Designing a minibinder against a Rieske iron-sulfur subunit

The surface we are covering is a patchwork of loops and short stretches of strand, offering hydrophobic side chains, exposed backbone and some positive charge. It belongs to the Rieske iron-sulfur subunit of the cytochrome bc1 complex from Actinomycetes.

The target sequence is: MGQITRRGVLIGGVALGGLSLSGCGGYPPPFGDRGGPEQGPRTPAPGQAGQGILDSADQIPVGGGKVYPTRQVVVTQPVQGVFKGFRAVCTHEGCLVNRVGNGTIDCPCHNSKFAITDGSVRQGPATKPLESKTVTVDTGQVRLLD

Our starting binder, 86 residues long, is: SNFNDYKVLKELKEVIEEMEEVIEEKPESQISEEAREQFEVIKEAFSAMKIEDGKIKLRPDKTGYAVANPSVLKASAIQLLKEIRN

Predicted complex (target, then binder):
Amino acid sequence: MGQITRRGVLIGGVALGGLSLSGCGGYPPPFGDRGGPEQGPRTPAPGQAGQGILDSADQIPVGGGKVYPTRQVVVTQPVQGVFKGFRAVCTHEGCLVNRVGNGTIDCPCHNSKFAITDGSVRQGPATKPLESKTVTVDTGQVRLLD
Amino acid sequence: SNFNDYKVLKELKEVIEEMEEVIEEKPESQISEEAREQFEVIKEAFSAMKIEDGKIKLRPDKTGYAVANPSVLKASAIQLLKEIRN
Repeated sequence: MGQITRRGVLIGGVALGGLSLSGCGGYPPPFGDRGGPEQGPRTPAPGQAGQGILDSADQIPVGGGKVYPTRQVVVTQPVQGVFKGFRAVCTHEGCLVNRVGNGTIDCPCHNSKFAITDGSVRQGPATKPLESKTVTVDTGQVRLLD
Repeated sequence: SNFNDYKVLKELKEVIEEMEEVIEEKPESQISEEAREQFEVIKEAFSAMKIEDGKIKLRPDKTGYAVANPSVLKASAIQLLKEIRN
């Protein structure tokens, strides 16, 4: 009679799917394949002191914008060659905005929308505009100045 | 050089003034809301610029638009002027 088996062993880890990889202190970011325009800054972060390069200016759609979640910033380009920065934190309940489209910056939590021009509320439930963030563009690079 | 930057700002100001005149002359229904918003962006971007050390710069203590290339902003303004005139 082979009865070993049954030890419902444990938490044998099934519940922890995923961890099979073990081995790594430096896990990669959870979303490994972000081929899209939203990429972390490629330029080395000399910029925390030098006011951090966010991206190349040509990566920011005209009439649109790009969200930088790790820096909690969204940069818009309402008119060719004109850029504006905003804090990517929705003023309703603090969710991060996650998309720019159709002239607005969109929060996914309750569908608040903010204008790409000045961060003003275009659709509630938020009632306050996004906080402005100072950016500069120099030599084709967008920098966050805080 | 400094003179070129000064010229770009002067010409941009003239384009903005001309757009103001066109907008005042035309009925509100003949100028789209999008064009009016783009014009306000251009005006705000212009107002945030100054010449410092011979170069065009944003004012350091203003939260405003960043302008990648003042000549591109002038070209954008000229294009918008053409659109609202037609």

Every structure and outcome here is computed, and nothing rests on a binding measurement.

The binder's second helix lies across target Pro78, Val79 and Val82, a binder loop pairs with the backbone of target Gly81 and Phe83, and the third helix meets target Gln80. All replacements are in the binder, and each design is compared with the parent, the best design up to that point.

We begin with Ile42Glu + Asn69Phe. Ile42, in the second helix, rests against target Val79, while Asn69, in the loop, grazes target Gly81. Our model estimates that the pair greatly diminishes binding. No reliable pose emerges. A charge beside a hydrophobic valine may be costly, but the bulky new ring could also be responsible.

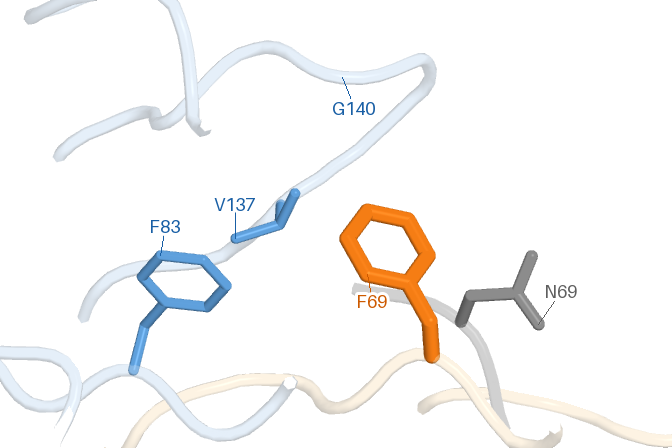
Asn69Phe near target Phe83, Val137 and Gly140, with the old side chain gray, the new one orange and target residues blue. Only one of the repeated predictions is pictured each time, with dashes for its possible hydrogen bonds; the text counts only contacts that most of the models share.

In Asn4Glu + Asp61Glu, neither the first-helix asparagine nor the loop aspartate starts with a steady hold on the target. Versus the parent, this variant is probably the stronger binder, and it becomes the new parent. Neither glutamate makes a steady contact, so the interface does not explain the gain.

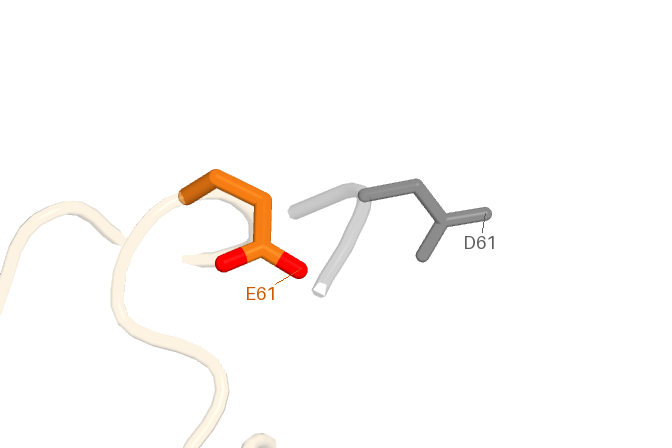
Asp61Glu, with the old binder overlaid on the new pose and no target residue close enough to draw.

Next comes Tyr65Pro + Ser76Gln. Tyr65, in the loop, leans on target Val82 and Lys84 and hydrogen-bonds to the backbone of target Thr117. Ser76, in the third helix, hydrogen-bonds to target Gln80's backbone. Introducing both leaves predicted affinity about unchanged, so the parent stays. Proline keeps the packing without the hydrogen bond. Glutamine bonds to target Gln80 and packs against it and Val79, and binder Glu44 gains a salt bridge to target Lys84. Gains may offset the loss.

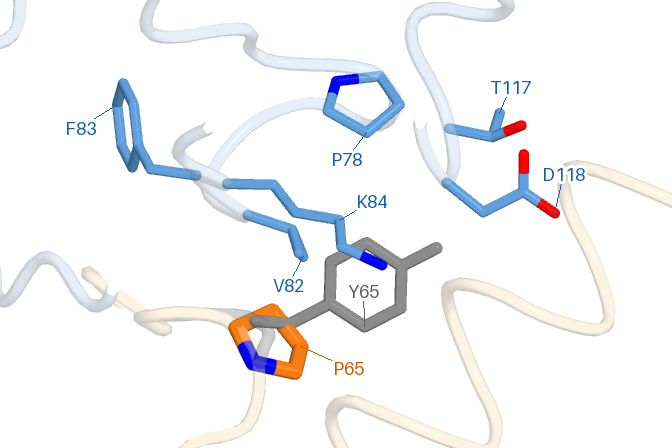
Tyr65Pro beside target Val82, Lys84 and Thr117.

Thr63Ile + Tyr65Arg + Ala68Lys alters the loop. Thr63 brushes target Lys84, Tyr65 holds the contacts just described, and Ala68 pairs backbones with target Gly81 while touching Val137. With the parent as baseline, the combination sharply lowers computed affinity. Ile63 only skims target Thr134, Arg65 loses the tyrosine's packing and hydrogen bond, and Lys68 loses the backbone pairing. Long, positive side chains probably fit poorly here, near the target's own Lys84.

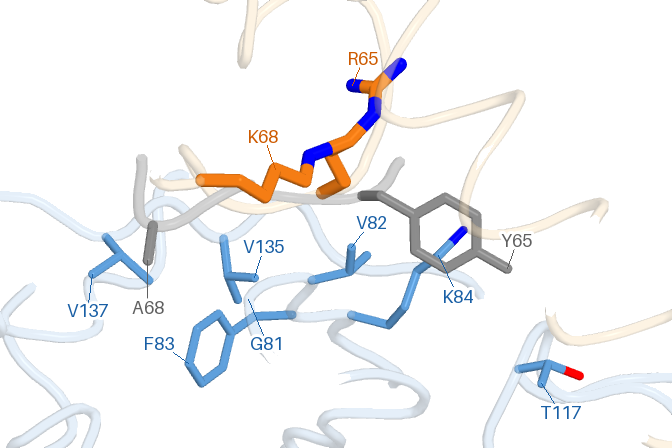
Tyr65Arg and Ala68Lys among target Gly81, Val82, Lys84, Thr117 and Val137.

Now take Ile42Leu + Ala66Met. Ile42 contacts target Val79, and Ala66, in the loop, pairs backbones with target Phe83 and nestles against Val135 and Thr136. Predicted binding deteriorates badly. Leucine still reaches the valine, but the pose shifts, Met66 loses the backbone pairing, and binder Tyr65 loses its hydrogen bond. Methionine may be too large to let the backbones meet.

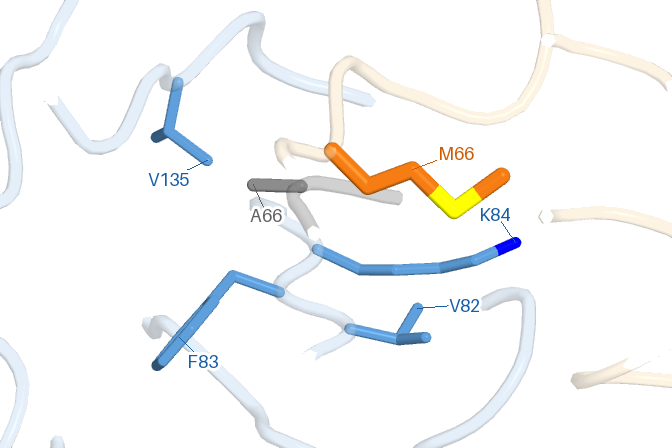
Ala66Met near target Val82, Phe83 and Val135, with the old binder overlaid on the new pose.

Here we examine Glu44Met + Ala68Ser. Glu44, in the second helix, has no lasting contact in the parent, and Ala68 lies against target Gly81 and Val137. Modelled binding is enhanced, and we carry both forward. Met44 makes no steady contact either. Ser68 keeps the backbone pairing and the Val137 contact, and binder Gly64 gains a backbone hydrogen bond to target Lys84. The loop may be better seated, though neither replacement can take the credit alone.

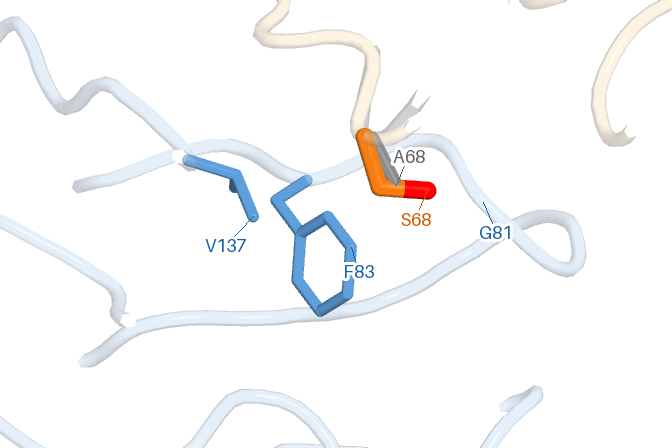
Ala68Ser beside target Gly81, Phe83 and Val137.

In Val41Phe + Glu61Asp + Val72Thr, the second helix's Val41 starts amid target Pro78, Val79, Val82 and Thr117. Glu61 just reaches target Thr134, and Val72, in the third helix, rests on target Gln80. The model estimates a large loss of binding. Asp61 has no steady contact, and Thr72 keeps valine's. Phe41 extends to target Lys84, while binder Tyr65 lets go of target Val82 and Thr117, suggesting that the new ring crowds its neighbor.

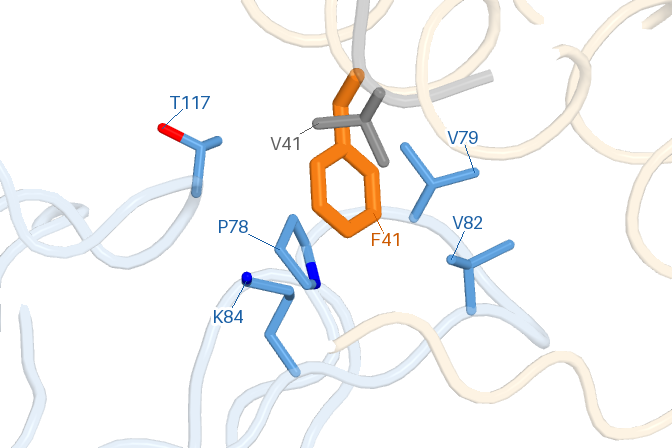
Val41Phe among target Pro78, Val79, Val82, Lys84 and Thr117.

Val72Thr + Ser76Thr changes the third-helix residues that pack against and hydrogen-bond to target Gln80. This variant probably binds about as well as the parent, which we keep. Both interactions survive. Thr76 also touches target Val79, while binder Val41 and Ile42 lose it. Threonine resembles valine in shape and retains serine's hydroxyl, which may explain the tolerance.

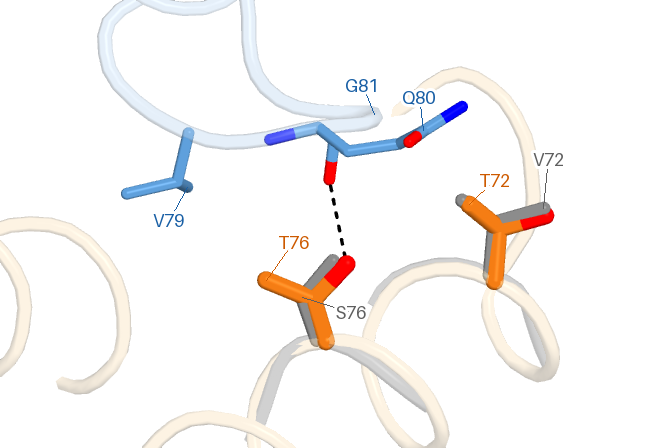
Ser76Thr and Val72Thr beside target Val79, Gln80 and Gly81.

Lys7Leu + Lys55Arg + Gln79Lys involves the binder's first helix, second strand and third helix, at positions without steady target contact. Introducing them increases predicted affinity, giving us a new parent. The new residues make no steady contact either. An effect on the binder's own fold is possible, but the contacts offer no explanation.

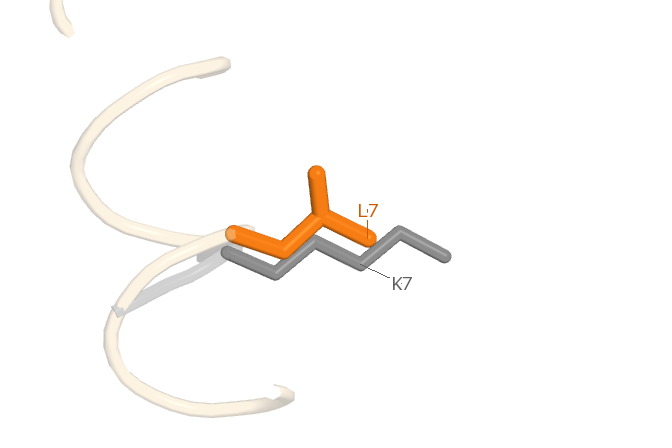
Lys7Leu, with no target residue near enough to draw.

We turn to Ala45Arg + Ala66Gly + Ser76Trp. Ala45, in the second helix, touches target Val82, Ala66 pairs with target Phe83, and Ser76 bonds to target Gln80. Computed affinity falls far below baseline, and the model cannot place the binder with confidence. Arginine and tryptophan may overfill tight spaces, while glycine removes a packing methyl and may loosen the loop.

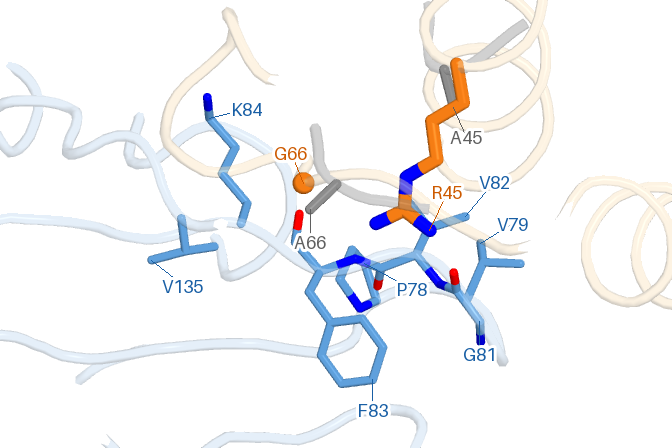
Ala66Gly and Ala45Arg near target Val82, Phe83 and Val135, with the variant overlaid on the parent's pose.

With Ile42Met + Tyr65Lys, we replace the isoleucine on target Val79 and the tyrosine spanning target Val82, Lys84 and Thr117. Predicted binding worsens greatly. Again there is no dependable pose to inspect. Both new side chains are flexible, and the lysine could be repelled by target Lys84.

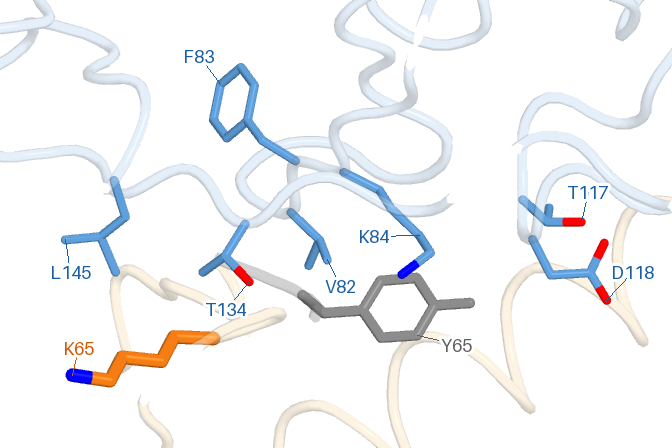
Tyr65Lys near target Val82, Lys84 and Thr117, with the variant overlaid on the parent's pose.

Consider Gln38Arg + Tyr65Gln. Gln38, in the second helix, lies against target Val79, and Tyr65 bonds to target Thr117. Modelled binding is much diminished. Both new residues keep their packing, but the hydrogen bond disappears. The proline design also lacked that bond and held level, so perhaps a rigid ring matters at 65, or Arg38 adds a cost.

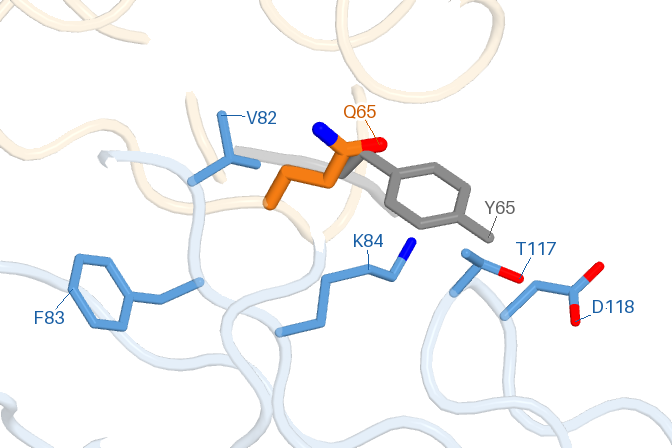
Tyr65Gln beside target Val82, Lys84 and Thr117.

Gln38Ala + Leu73Phe changes that same contact with target Val79, along with a third-helix leucine that grazes target Val82. The model estimates little change in binding, and the parent stands. Ala38 scarcely reaches its valine. Phe73 settles on target Val82 as binder Ala45 leaves it, and binder Ser68 picks up target Phe83. This looks like an even exchange of packing.

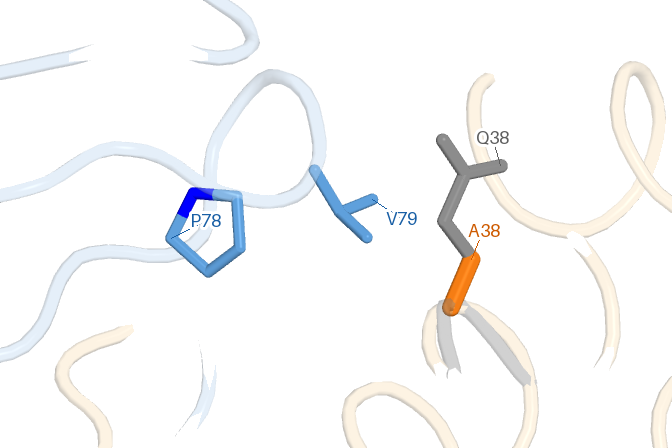
Gln38Ala next to target Pro78 and Val79.

In Glu37Gln + Ala66Ser + Ser68Ala, the second helix's Glu37 starts in a salt bridge with target Arg122, while Ala66 and Ser68 pair with the target backbone. The variant is probably a far weaker binder. Both pairings persist, and Ser66 even adds a hydrogen bond to target Val137's backbone, but the salt bridge becomes a plain hydrogen bond. Losing the charge, burying a hydroxyl or undoing the earlier Ser68 could each contribute.

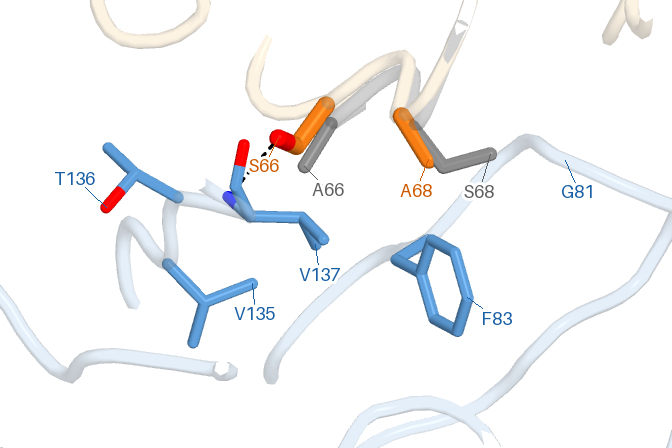
Ala66Ser and Ser68Ala along target Gly81, Phe83, Val135, Thr136 and Val137, with the old binder overlaid on the new pose.

Gly64Ala + Ser76Ala replaces the loop glycine whose backbone bonds to target Lys84 and the serine that bonds to target Gln80. Introducing them greatly decreases predicted affinity. Both hydrogen bonds vanish. Ala64 merely packs against the lysine, and Ala76, lacking a hydroxyl, hardly meets the target. The loop may need a backbone shape that glycine adopts most easily.

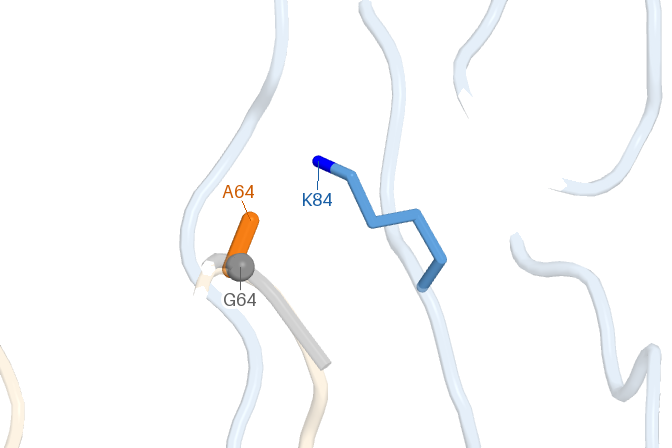
Gly64Ala beside target Lys84, with the old binder overlaid on the new pose.

Now we have Asn2Gly + Gln38Met + Ser76Ala. Asn2, in the first helix, has no steady partner, Gln38 touches target Val79, and Ser76 bonds to target Gln80. Computed affinity drops well below the parent's. Gly2 gains no contact and Met38 keeps the packing, but Ala76 again loses the hydrogen bond. That recurring loss is the likeliest cause, although it is never tested alone.

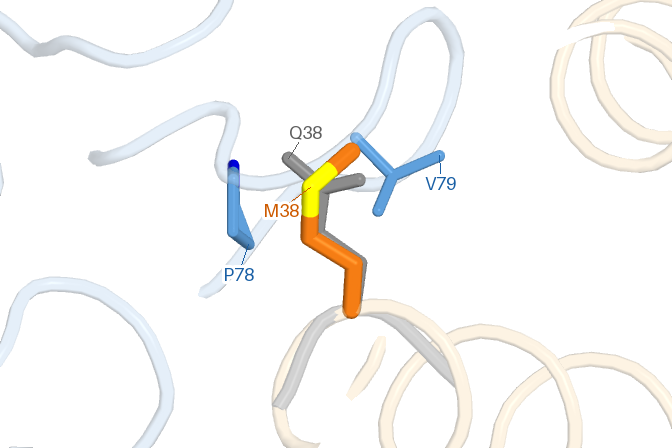
Gln38Met next to target Pro78 and Val79.

Glu37Asp + Gln38Lys + Leu73Tyr changes the residues that bridge to target Arg122, pack against Val79 and skim Val82. Predicted binding deteriorates. Yet the salt bridge and the Val79 contact remain, and Tyr73 now packs against target Val82. The contacts do not account for the decline, though aspartate's shorter reach might play a part.

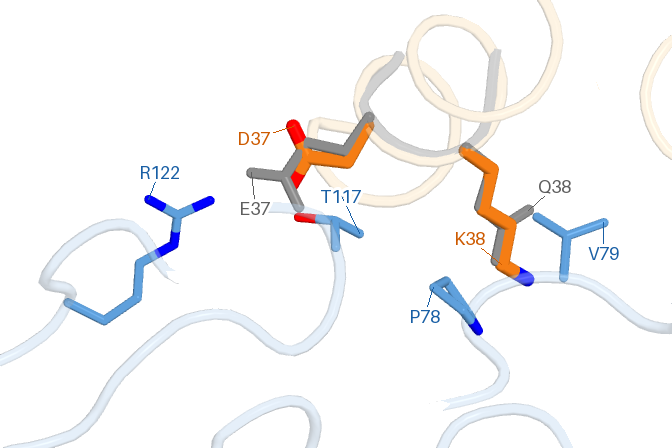
Glu37Asp and Gln38Lys near target Val79 and Arg122, with the old binder overlaid on the new pose.

Here is Glu37Asp + Glu61Lys + Gly64Pro. Glu37 pairs with target Arg122, Glu61 brushes target Thr134, and Gly64 bonds to target Lys84. Modelled binding is severely diminished. Asp37 keeps the salt bridge, Lys61 has no steady contact, and Pro64 trades the hydrogen bond for packing, as alanine did. Proline's constrained backbone plausibly distorts the loop, and the charge reversal may also count.

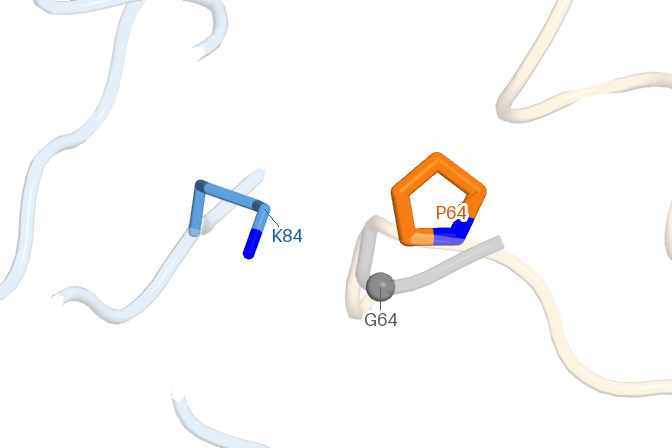
Gly64Pro beside target Lys84.

Glu37Phe + Val41Glu replaces the partner of target Arg122 and the valine tucked among target Pro78, Val79, Val82 and Thr117. Our model estimates that this drastically weakens binding, and it finds no trustworthy pose. The chemistry appears reversed, with a neutral ring facing the arginine and a charge facing the hydrophobic patch.

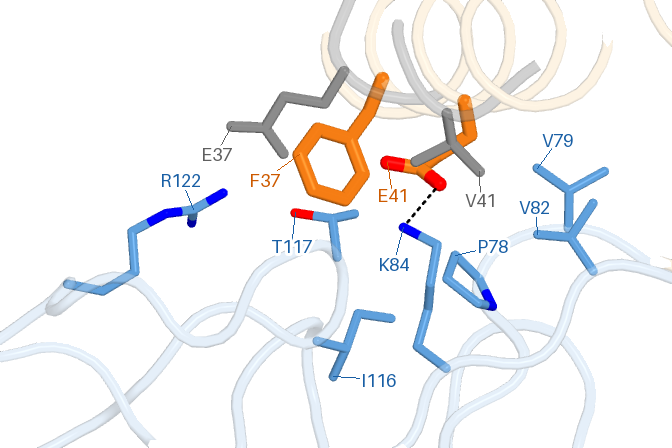
Val41Glu and Glu37Phe near target Pro78, Val79, Val82, Thr117 and Arg122.

The best design overall therefore carries Asn4Glu + Lys7Leu + Glu44Met + Lys55Arg + Asp61Glu + Ala68Ser + Gln79Lys. It is predicted to bind far better than the start, with a confidently modelled interface, although only Ser68 among the new residues steadily touches the target.

Its sequence is: SNFEDYLVLKELKEVIEEMEEVIEEKPESQISEEAREQFEVIKMAFSAMKIEDGRIKLRPEKTGYAVSNPSVLKASAIKLLKEIRN

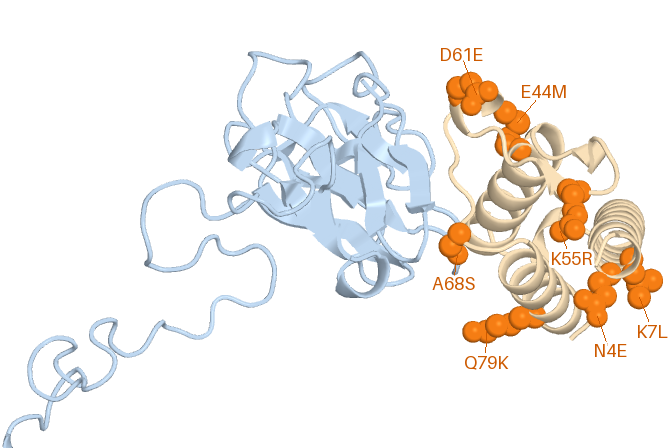
The final complex, with the target pale blue, the binder pale orange and side chains that differ from the start as orange spheres.

So what does this target want? Replacements always came in groups, so each preference is an inference. On the binder's second helix, the predictions favor Glu37 opposite target Arg122, and compact hydrophobic residues, Val41, Ile42 and Ala45, over the patch around target Val79 and Val82. Binder position 38 appears to accept glutamine or alanine.

In the binder's loop, they favor Gly64 for its backbone bond to target Lys84, tyrosine or possibly proline at 65, and small residues, Ala66 and Ser68, that let the backbone pair with target Phe83 and Gly81. On the third helix, they favor valine or threonine at 72, and serine, threonine or glutamine at 76 to hydrogen-bond with target Gln80.

The predictions argue against charge or extra bulk on the hydrophobic patch, long flexible side chains at binder positions 65, 66 and 68, and giving up Gly64, the glutamate at 37 or the hydrogen bond at 76.